# Designing a minibinder against an Actinomycetota endoribonuclease

The target is an endoribonuclease from Actinomycetota.

Target sequence: MSVTLFSPEGTLPNAPYHHVAVSTGTRQVHLAGQVAYMPDGSPIPTELAGQVAQALRNVARGLDGAGATFRDVVRLTFYVTDWHPEKIGQFMAGVQAVAQEIDLPDPMPPASLIGVAALYEPVVLVEIEATAVLEG

Starting binder: GFTDEDIRELAKEAIENLDLVAPLEAKLENGDYVSLVAFYNESIGKFNILLFIISKGLFVYRKEAATAEELEDKLLEIHRKYKKEFPEVL

Computed backbone of the complex, before any changes:
Amino acid sequence: MSVTLFSPEGTLPNAPYHHVAVSTGTRQVHLAGQVAYMPDGSPIPTELAGQVAQALRNVARGLDGAGATFRDVVRLTFYVTDWHPEKIGQFMAGVQAVAQEIDLPDPMPPASLIGVAALYEPVVLVEIEATAVLEG
Amino acid sequence: GFTDEDIRELAKEAIENLDLVAPLEAKLENGDYVSLVAFYNESIGKFNILLFIISKGLFVYRKEAATAEELEDKLLEIHRKYKKEFPEVL
């Protein structure tokens, strides 16, 4: 295993993510930002929870194509349109709905959630970037 | 705050609308702002219950419920414990 996740004493406790990832591998995996497009062309989920879950599935698909899993991820960044604190319920429900399916670490790898005015299309509510590290 | 009736309605919505996630949000008597969510998680075949204490920058409580009765009971238990007290989260 090339990635160790932990939260040092003094960091914010009980966060849904670890504060630190340390990697020892030499191969970096960088994914393009993933949105909730459906592989079969079906309409994208209309609510944030569904889009978070589907975008995470799309991240998992990208990782798999590089020979990686969420256990290799060192960094997640979530861009969410029109962010308000009350959206945390739908956001985390989306994460939880897919976490076992994609073997997402719990707590997650180090993560940021950043509110943005807009993403590529108005229907897109969330975009997820991921960086992973594999052994050489 | 929200009431026992609000909690029963949340449980009913989660049971009747398995694809719907709707948070119940409230300001508690101690000033905490919270978001309580219930939904059916198909990946594990169980309901999930999530609680966030947004006003403190703190923590998600996560519980599971296998049945509709268990879901309602656990939601009421969480609500009643939280209504008048701030849990230690550190």

All structures and binding effects here are computed predictions, not experimental measurements.

## 1. F39E

What does F39E do in the binder's second strand?

Prediction: The mutant is predicted to bind more weakly. Phe39 lies against target Ala93 and Ala97, whereas the glutamate version cannot be placed reliably. These small nonpolar side chains probably offer a carboxylate nothing in return for shedding its water.

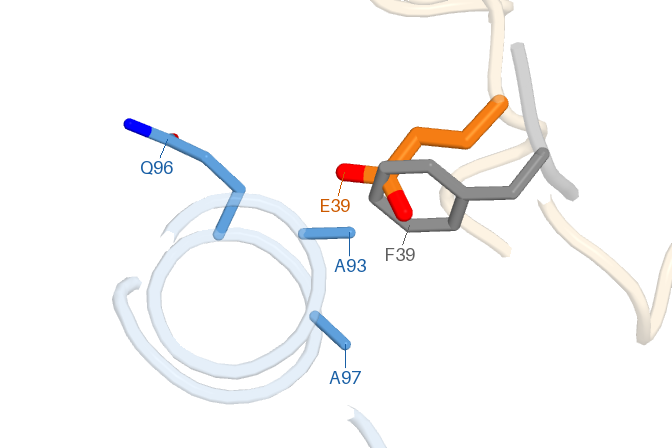
F39E beside target Ala93, Gln96 and Ala97, with the old side chain gray, the new one orange and target residues blue. Each close-up shows one of several predicted models, with close polar atoms joined by dashes; the text counts only contacts that most of the models share.

## 2. P23A

How does P23A, in the first strand, fare?

Prediction: It outperforms in silico and joins the parent sequence, the best design so far. Neither proline nor alanine touches the target steadily, so any benefit is likely indirect. Alanine restores the backbone NH that proline lacks, which may suit the strand.

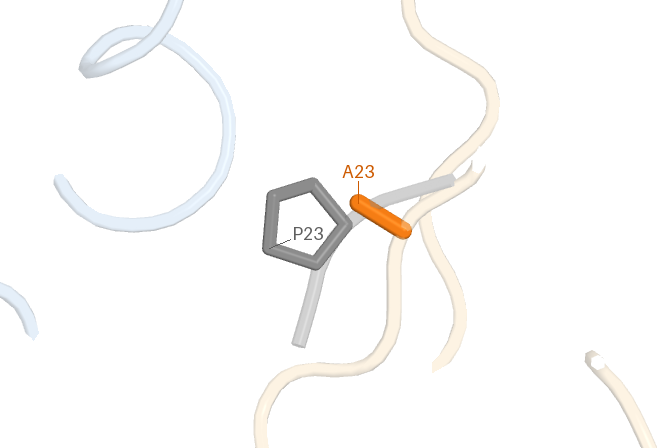
P23A, with no target residue near enough to draw.

## 3. Y33R and I44Y

What follows from pairing Y33R in the second strand with I44Y in a loop?

Prediction: Predicted binding is reduced. In the parent sequence, Tyr33 rests on target Pro85 and Glu86, and Ile44 on target Gln100. The mutant has no dependable bound arrangement. Losing an aromatic ring against proline could be costly, but either change may be responsible.

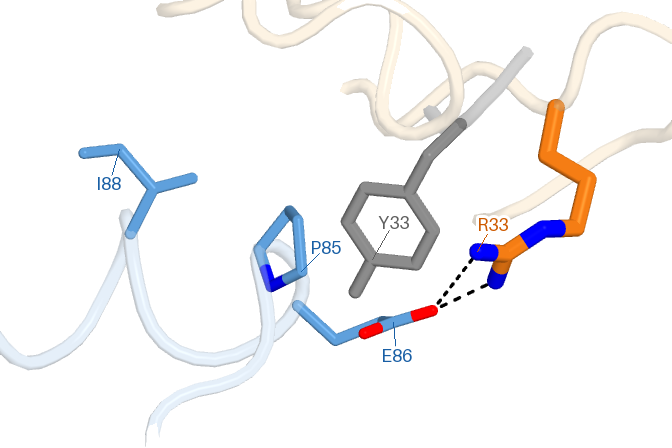
Y33R near target Pro85, Glu86 and Ile88.

## 4. V21S and Y33G

What if two side chains shrink, through the loop change V21S and the strand change Y33G?

Prediction: This mutant underperforms in silico. Val21 sits against target Gln90 and Ala93, which serine only grazes, and glycine gives up Tyr33's contacts with target Pro85 and Glu86. New contacts elsewhere, including a hydrogen bond from binder Arg62 to target Gln96, apparently cannot compensate. The cost of each change remains unseparated.

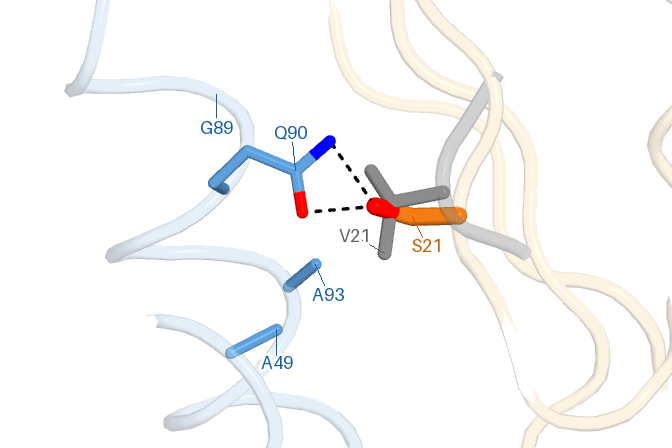
V21S with target Ala49, Gly89, Gln90 and Ala93.

## 5. K27L

What does K27L do in the first strand?

Prediction: Predicted binding is greatly reduced. Lys27 only brushes target Glu86, yet the leucine mutant cannot be positioned with confidence. The change removes a positive charge near an acidic residue, but so faint a contact does not explain so large a loss.

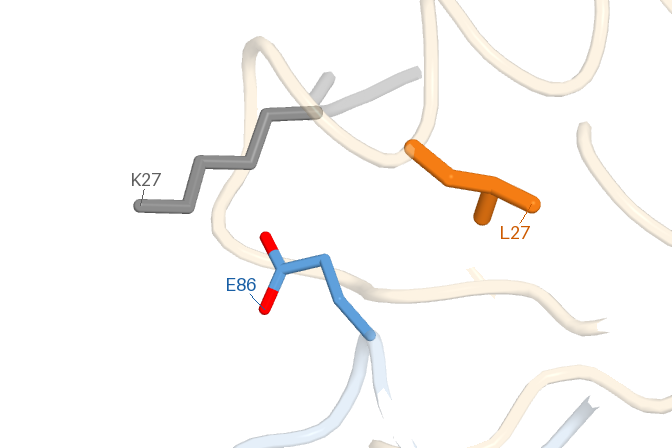
K27L near target Glu86, with the mutant laid onto the earlier design's pose.

## 6. L28N

Does the polar change L28N, one position along, make a difference?

Prediction: Predicted binding is essentially unchanged, and the parent sequence keeps leucine. Neither side chain has a lasting contact with the target, which may be why both greasy and polar groups are tolerated.

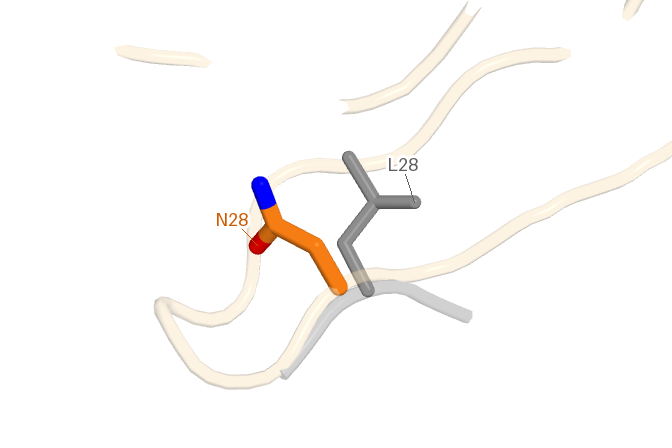
L28N, with no target residue within drawing range.

## 7. A65E

What comes of adding a negative charge to the fourth strand with A65E?

Prediction: The mutant is predicted to bind more tightly and becomes the parent sequence. Neither Ala65 nor Glu65 steadily contacts the target, so the effect seems indirect. Binder Tyr33 gains a hydrogen bond to the backbone of target Pro85, while binder Phe59 and Tyr61 meet target Leu12 and Pro16, respectively. The salt bridge from binder Arg62 to target Asp106 is lost.

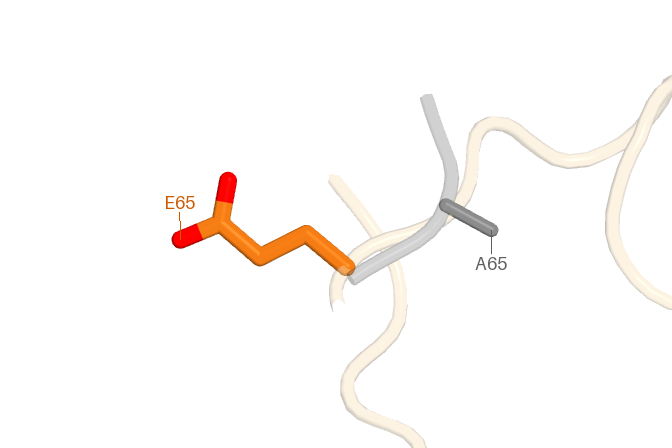
A65E, with the old binder laid onto the new pose and no target residue close enough to show.

## 8. N48Q

What happens when N48Q lengthens an amide side chain in the third strand?

Prediction: The mutant performs about the same in silico and is not kept. Asn48 hardly reaches target Gln96, whereas glutamine lies against it and forms a hydrogen bond. That bond may merely replace one with water, giving little net gain.

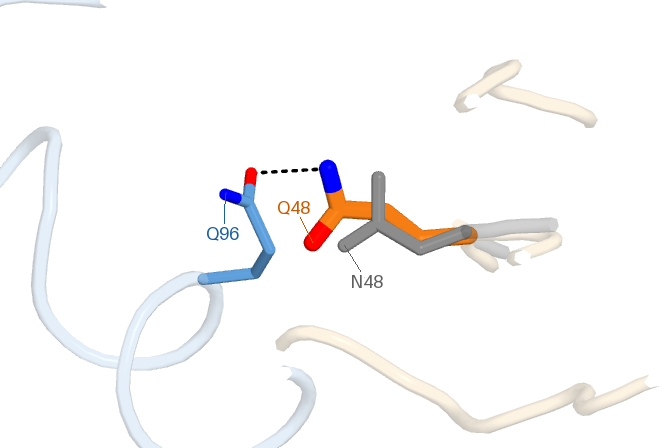
N48Q beside target Gln96.

## 9. K27L and S43N

How does K27L behave alongside the loop change S43N?

Prediction: The pair is predicted to bind far more weakly. Lys27 has no steady target contact in this parent sequence, while Ser43 hydrogen-bonds to the backbone of target Ala97. No trustworthy complex emerges for the mutant. Since K27L alone also fares badly in mutant 5, the loss cannot be pinned on S43N.

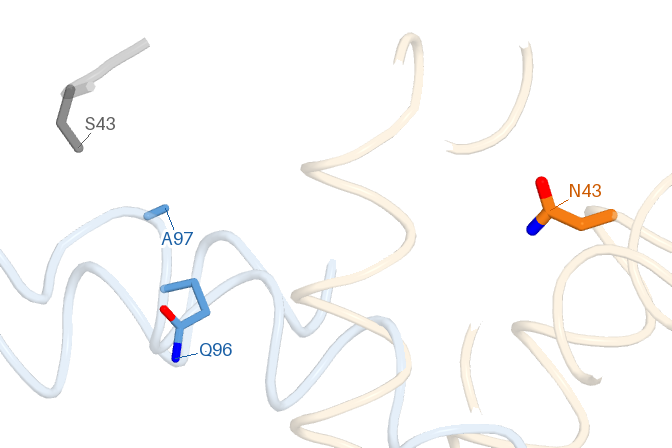
S43N near target Gln96 and Ala97, with the mutant superimposed on the earlier design's pose.

## 10. F52V

What is the effect of F52V in the third strand?

Prediction: Predicted binding is about level, and Phe52 stays. Its ring touches target Ile88 and Met92, while valine reaches only Ile88. Binder Arg62 also leaves target Asn14. Added packing may offset these losses, as binder Phe39 meets target Ala97 and binder Leu50 meets target Ala93 and Gln96.

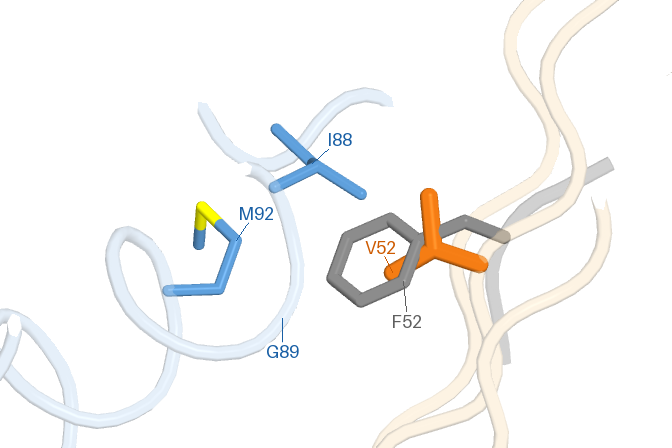
F52V with target Ile88, Gly89 and Met92.

## 11. F52K and Y61F

What about F52K, together with Y61F in the fourth strand?

Prediction: The mutant underperforms by a wide margin in silico. Phe52 ordinarily covers target Ile88 and Met92, and binder Tyr61 covers target Pro16 and Met92. With both changed, the binder's placement is uncertain. Burying lysine's charge in this nonpolar patch is a plausible cause, although losing the tyrosine hydroxyl may contribute.

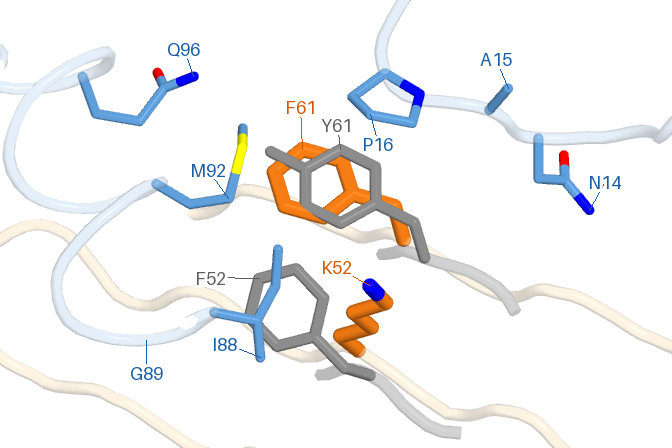
Y61F and F52K among target Asn14, Ala15, Pro16, Ile88, Gly89, Met92 and Gln96.

## 12. N48Q and H79F

How does N48Q fare with H79F in the binder's second helix?

Prediction: Predicted binding is roughly unchanged, and neither change is retained. Here Gln48, like asparagine, only skims target Gln96, and binder position 79 has no steady target contact either way. Elsewhere, binder Leu50 gains packing while Tyr33, Tyr61 and Arg62 lose contacts, with no clear net effect.

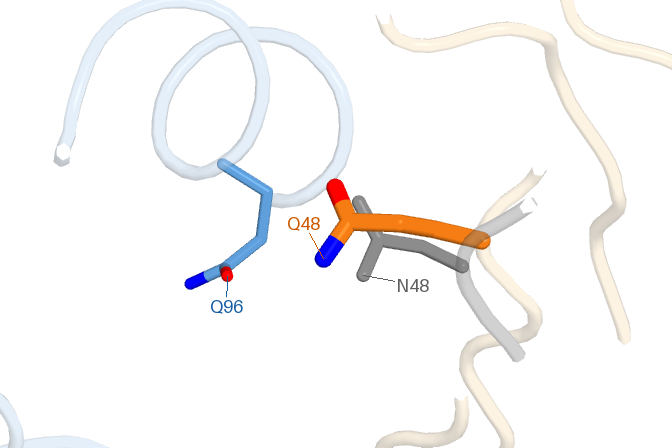
N48Q next to target Gln96.

## 13. V37L and K63Y

What do V37L in the second strand and K63Y in the fourth do together?

Prediction: Predicted binding is sharply reduced. Leu37 presses on target Gly89, which valine scarcely touches. Binder Lys63 hydrogen-bonds to target Gln96 and forms a salt bridge with target Asp106, but tyrosine keeps only the packing against Gln96. Losing those polar links may be the cost, though crowding by leucine is also possible.

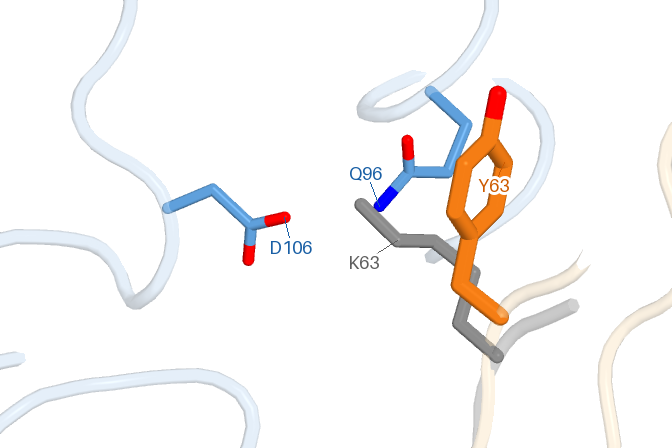
K63Y beside target Gln96 and Asp106.

## 14. F39L

What happens when F39L trades one hydrophobic side chain for another?

Prediction: The mutant is predicted to bind much more weakly. Both residues contact target Ala93, but binder Ser43 loses its hydrogen bond to the backbone of target Ala97. These contacts hardly explain the size of the drop. Taken with F39E, it suggests that the ring's size and flat shape matter.

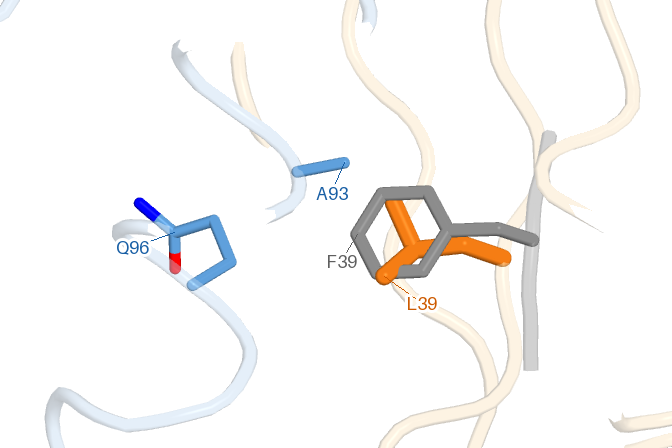
F39L with target Ala93 and Gln96.

## 15. K63R

Does the choice of positive side chain matter in K63R?

Prediction: The mutant roughly matches the parent sequence in silico, so lysine remains. Arginine preserves the packing and hydrogen bond with target Gln96 and the salt bridge with target Asp106. Either long, positively charged donor seems to serve.

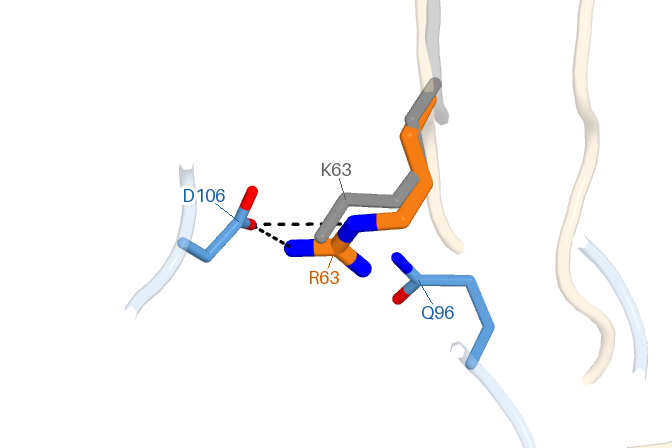
K63R beside target Gln96 and Asp106.

## 16. K27L and I54G

What results from combining K27L with I54G in the third strand?

Prediction: Predicted binding is greatly improved, and both changes enter the parent sequence. Unlike Lys27, Leu27 settles against target Pro85 and Glu86, while neither Ile54 nor Gly54 steadily touches the target. Binder Ser35 gains hydrogen bonds to the backbone of target Glu86 and Gly89, and the backbone of binder Val21 bonds to target Gln90. Some contacts of binder Tyr33, Tyr61 and Arg62 disappear.

Why might K27L behave so differently from mutants 5 and 9? Removing the bulk of Ile54 may make room for leucine and let the sheet sit closer to the target. I54G is not tested alone, however, so its share is unknown.

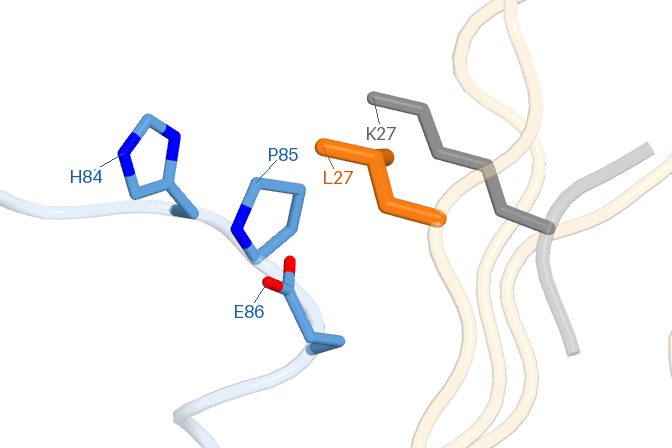
K27L with target His84, Pro85 and Glu86.

## 17. E25R

What does reversing a first-strand charge with E25R do?

Prediction: The mutant underperforms heavily in silico, and Glu25 stays. That glutamate rests against target Glu86, so arginine might look attractive, yet it yields no convincing bound position. Repulsion from nearby target Lys87, or simple bulk, could be responsible.

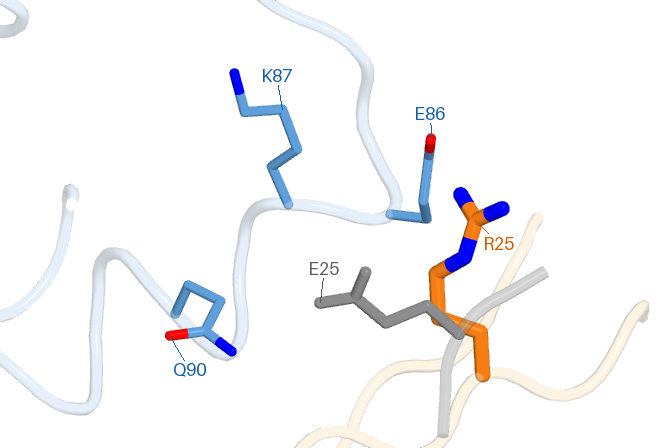
E25R near target Glu86, Lys87 and Gln90, with the mutant overlaid on the earlier design's pose.

## What this target wants

The best design is mutant 16, carrying P23A, K27L, I54G and A65E. It is predicted to bind far more tightly than the starting binder, with a confidently modelled interface.

Final binder: GFTDEDIRELAKEAIENLDLVAALEALLENGDYVSLVAFYNESIGKFNILLFIGSKGLFVYRKEEATAEELEDKLLEIHRKYKKEFPEVL

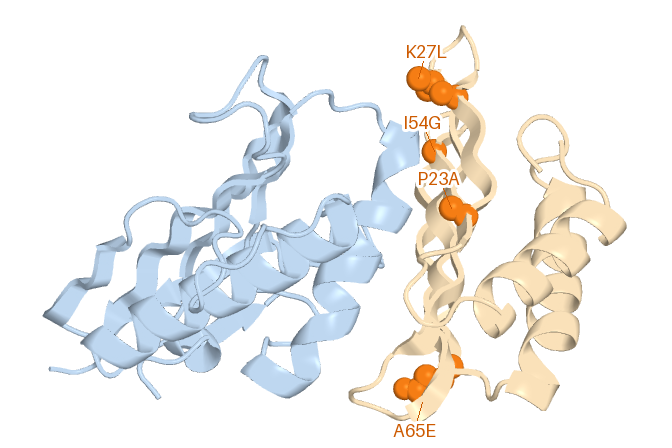
The final complex, with the target pale blue, the binder pale orange and side chains that differ from the start as orange spheres.

The predictions favor a sheet laid across the target's helical stretch from Pro85 to Gln100. Its centre is hydrophobic: binder Phe39 covers target Ala93 and Ala97, while binder Leu50 and Phe52 share target Met92. At one end, binder Leu27 and Tyr33 cover target Pro85 and Glu86, with leucine favored only in the company of Gly54. Binder Phe59 and Tyr61 add aromatic packing on the target loop at Pro16.

Around this centre, the models favor binder Ser35 and Asn41 as hydrogen-bond partners for the target backbone, and lysine or arginine at binder position 63 to reach target Gln96 and Asp106. Binder Ala23 and Glu65 appear to help indirectly.

The predictions argue against replacing binder Phe39 with glutamate or leucine, or Glu25 with arginine. Less certainly, since the evidence comes from paired changes, they also favor keeping the ring at binder position 33, avoiding charge at 52 and preserving it at 63.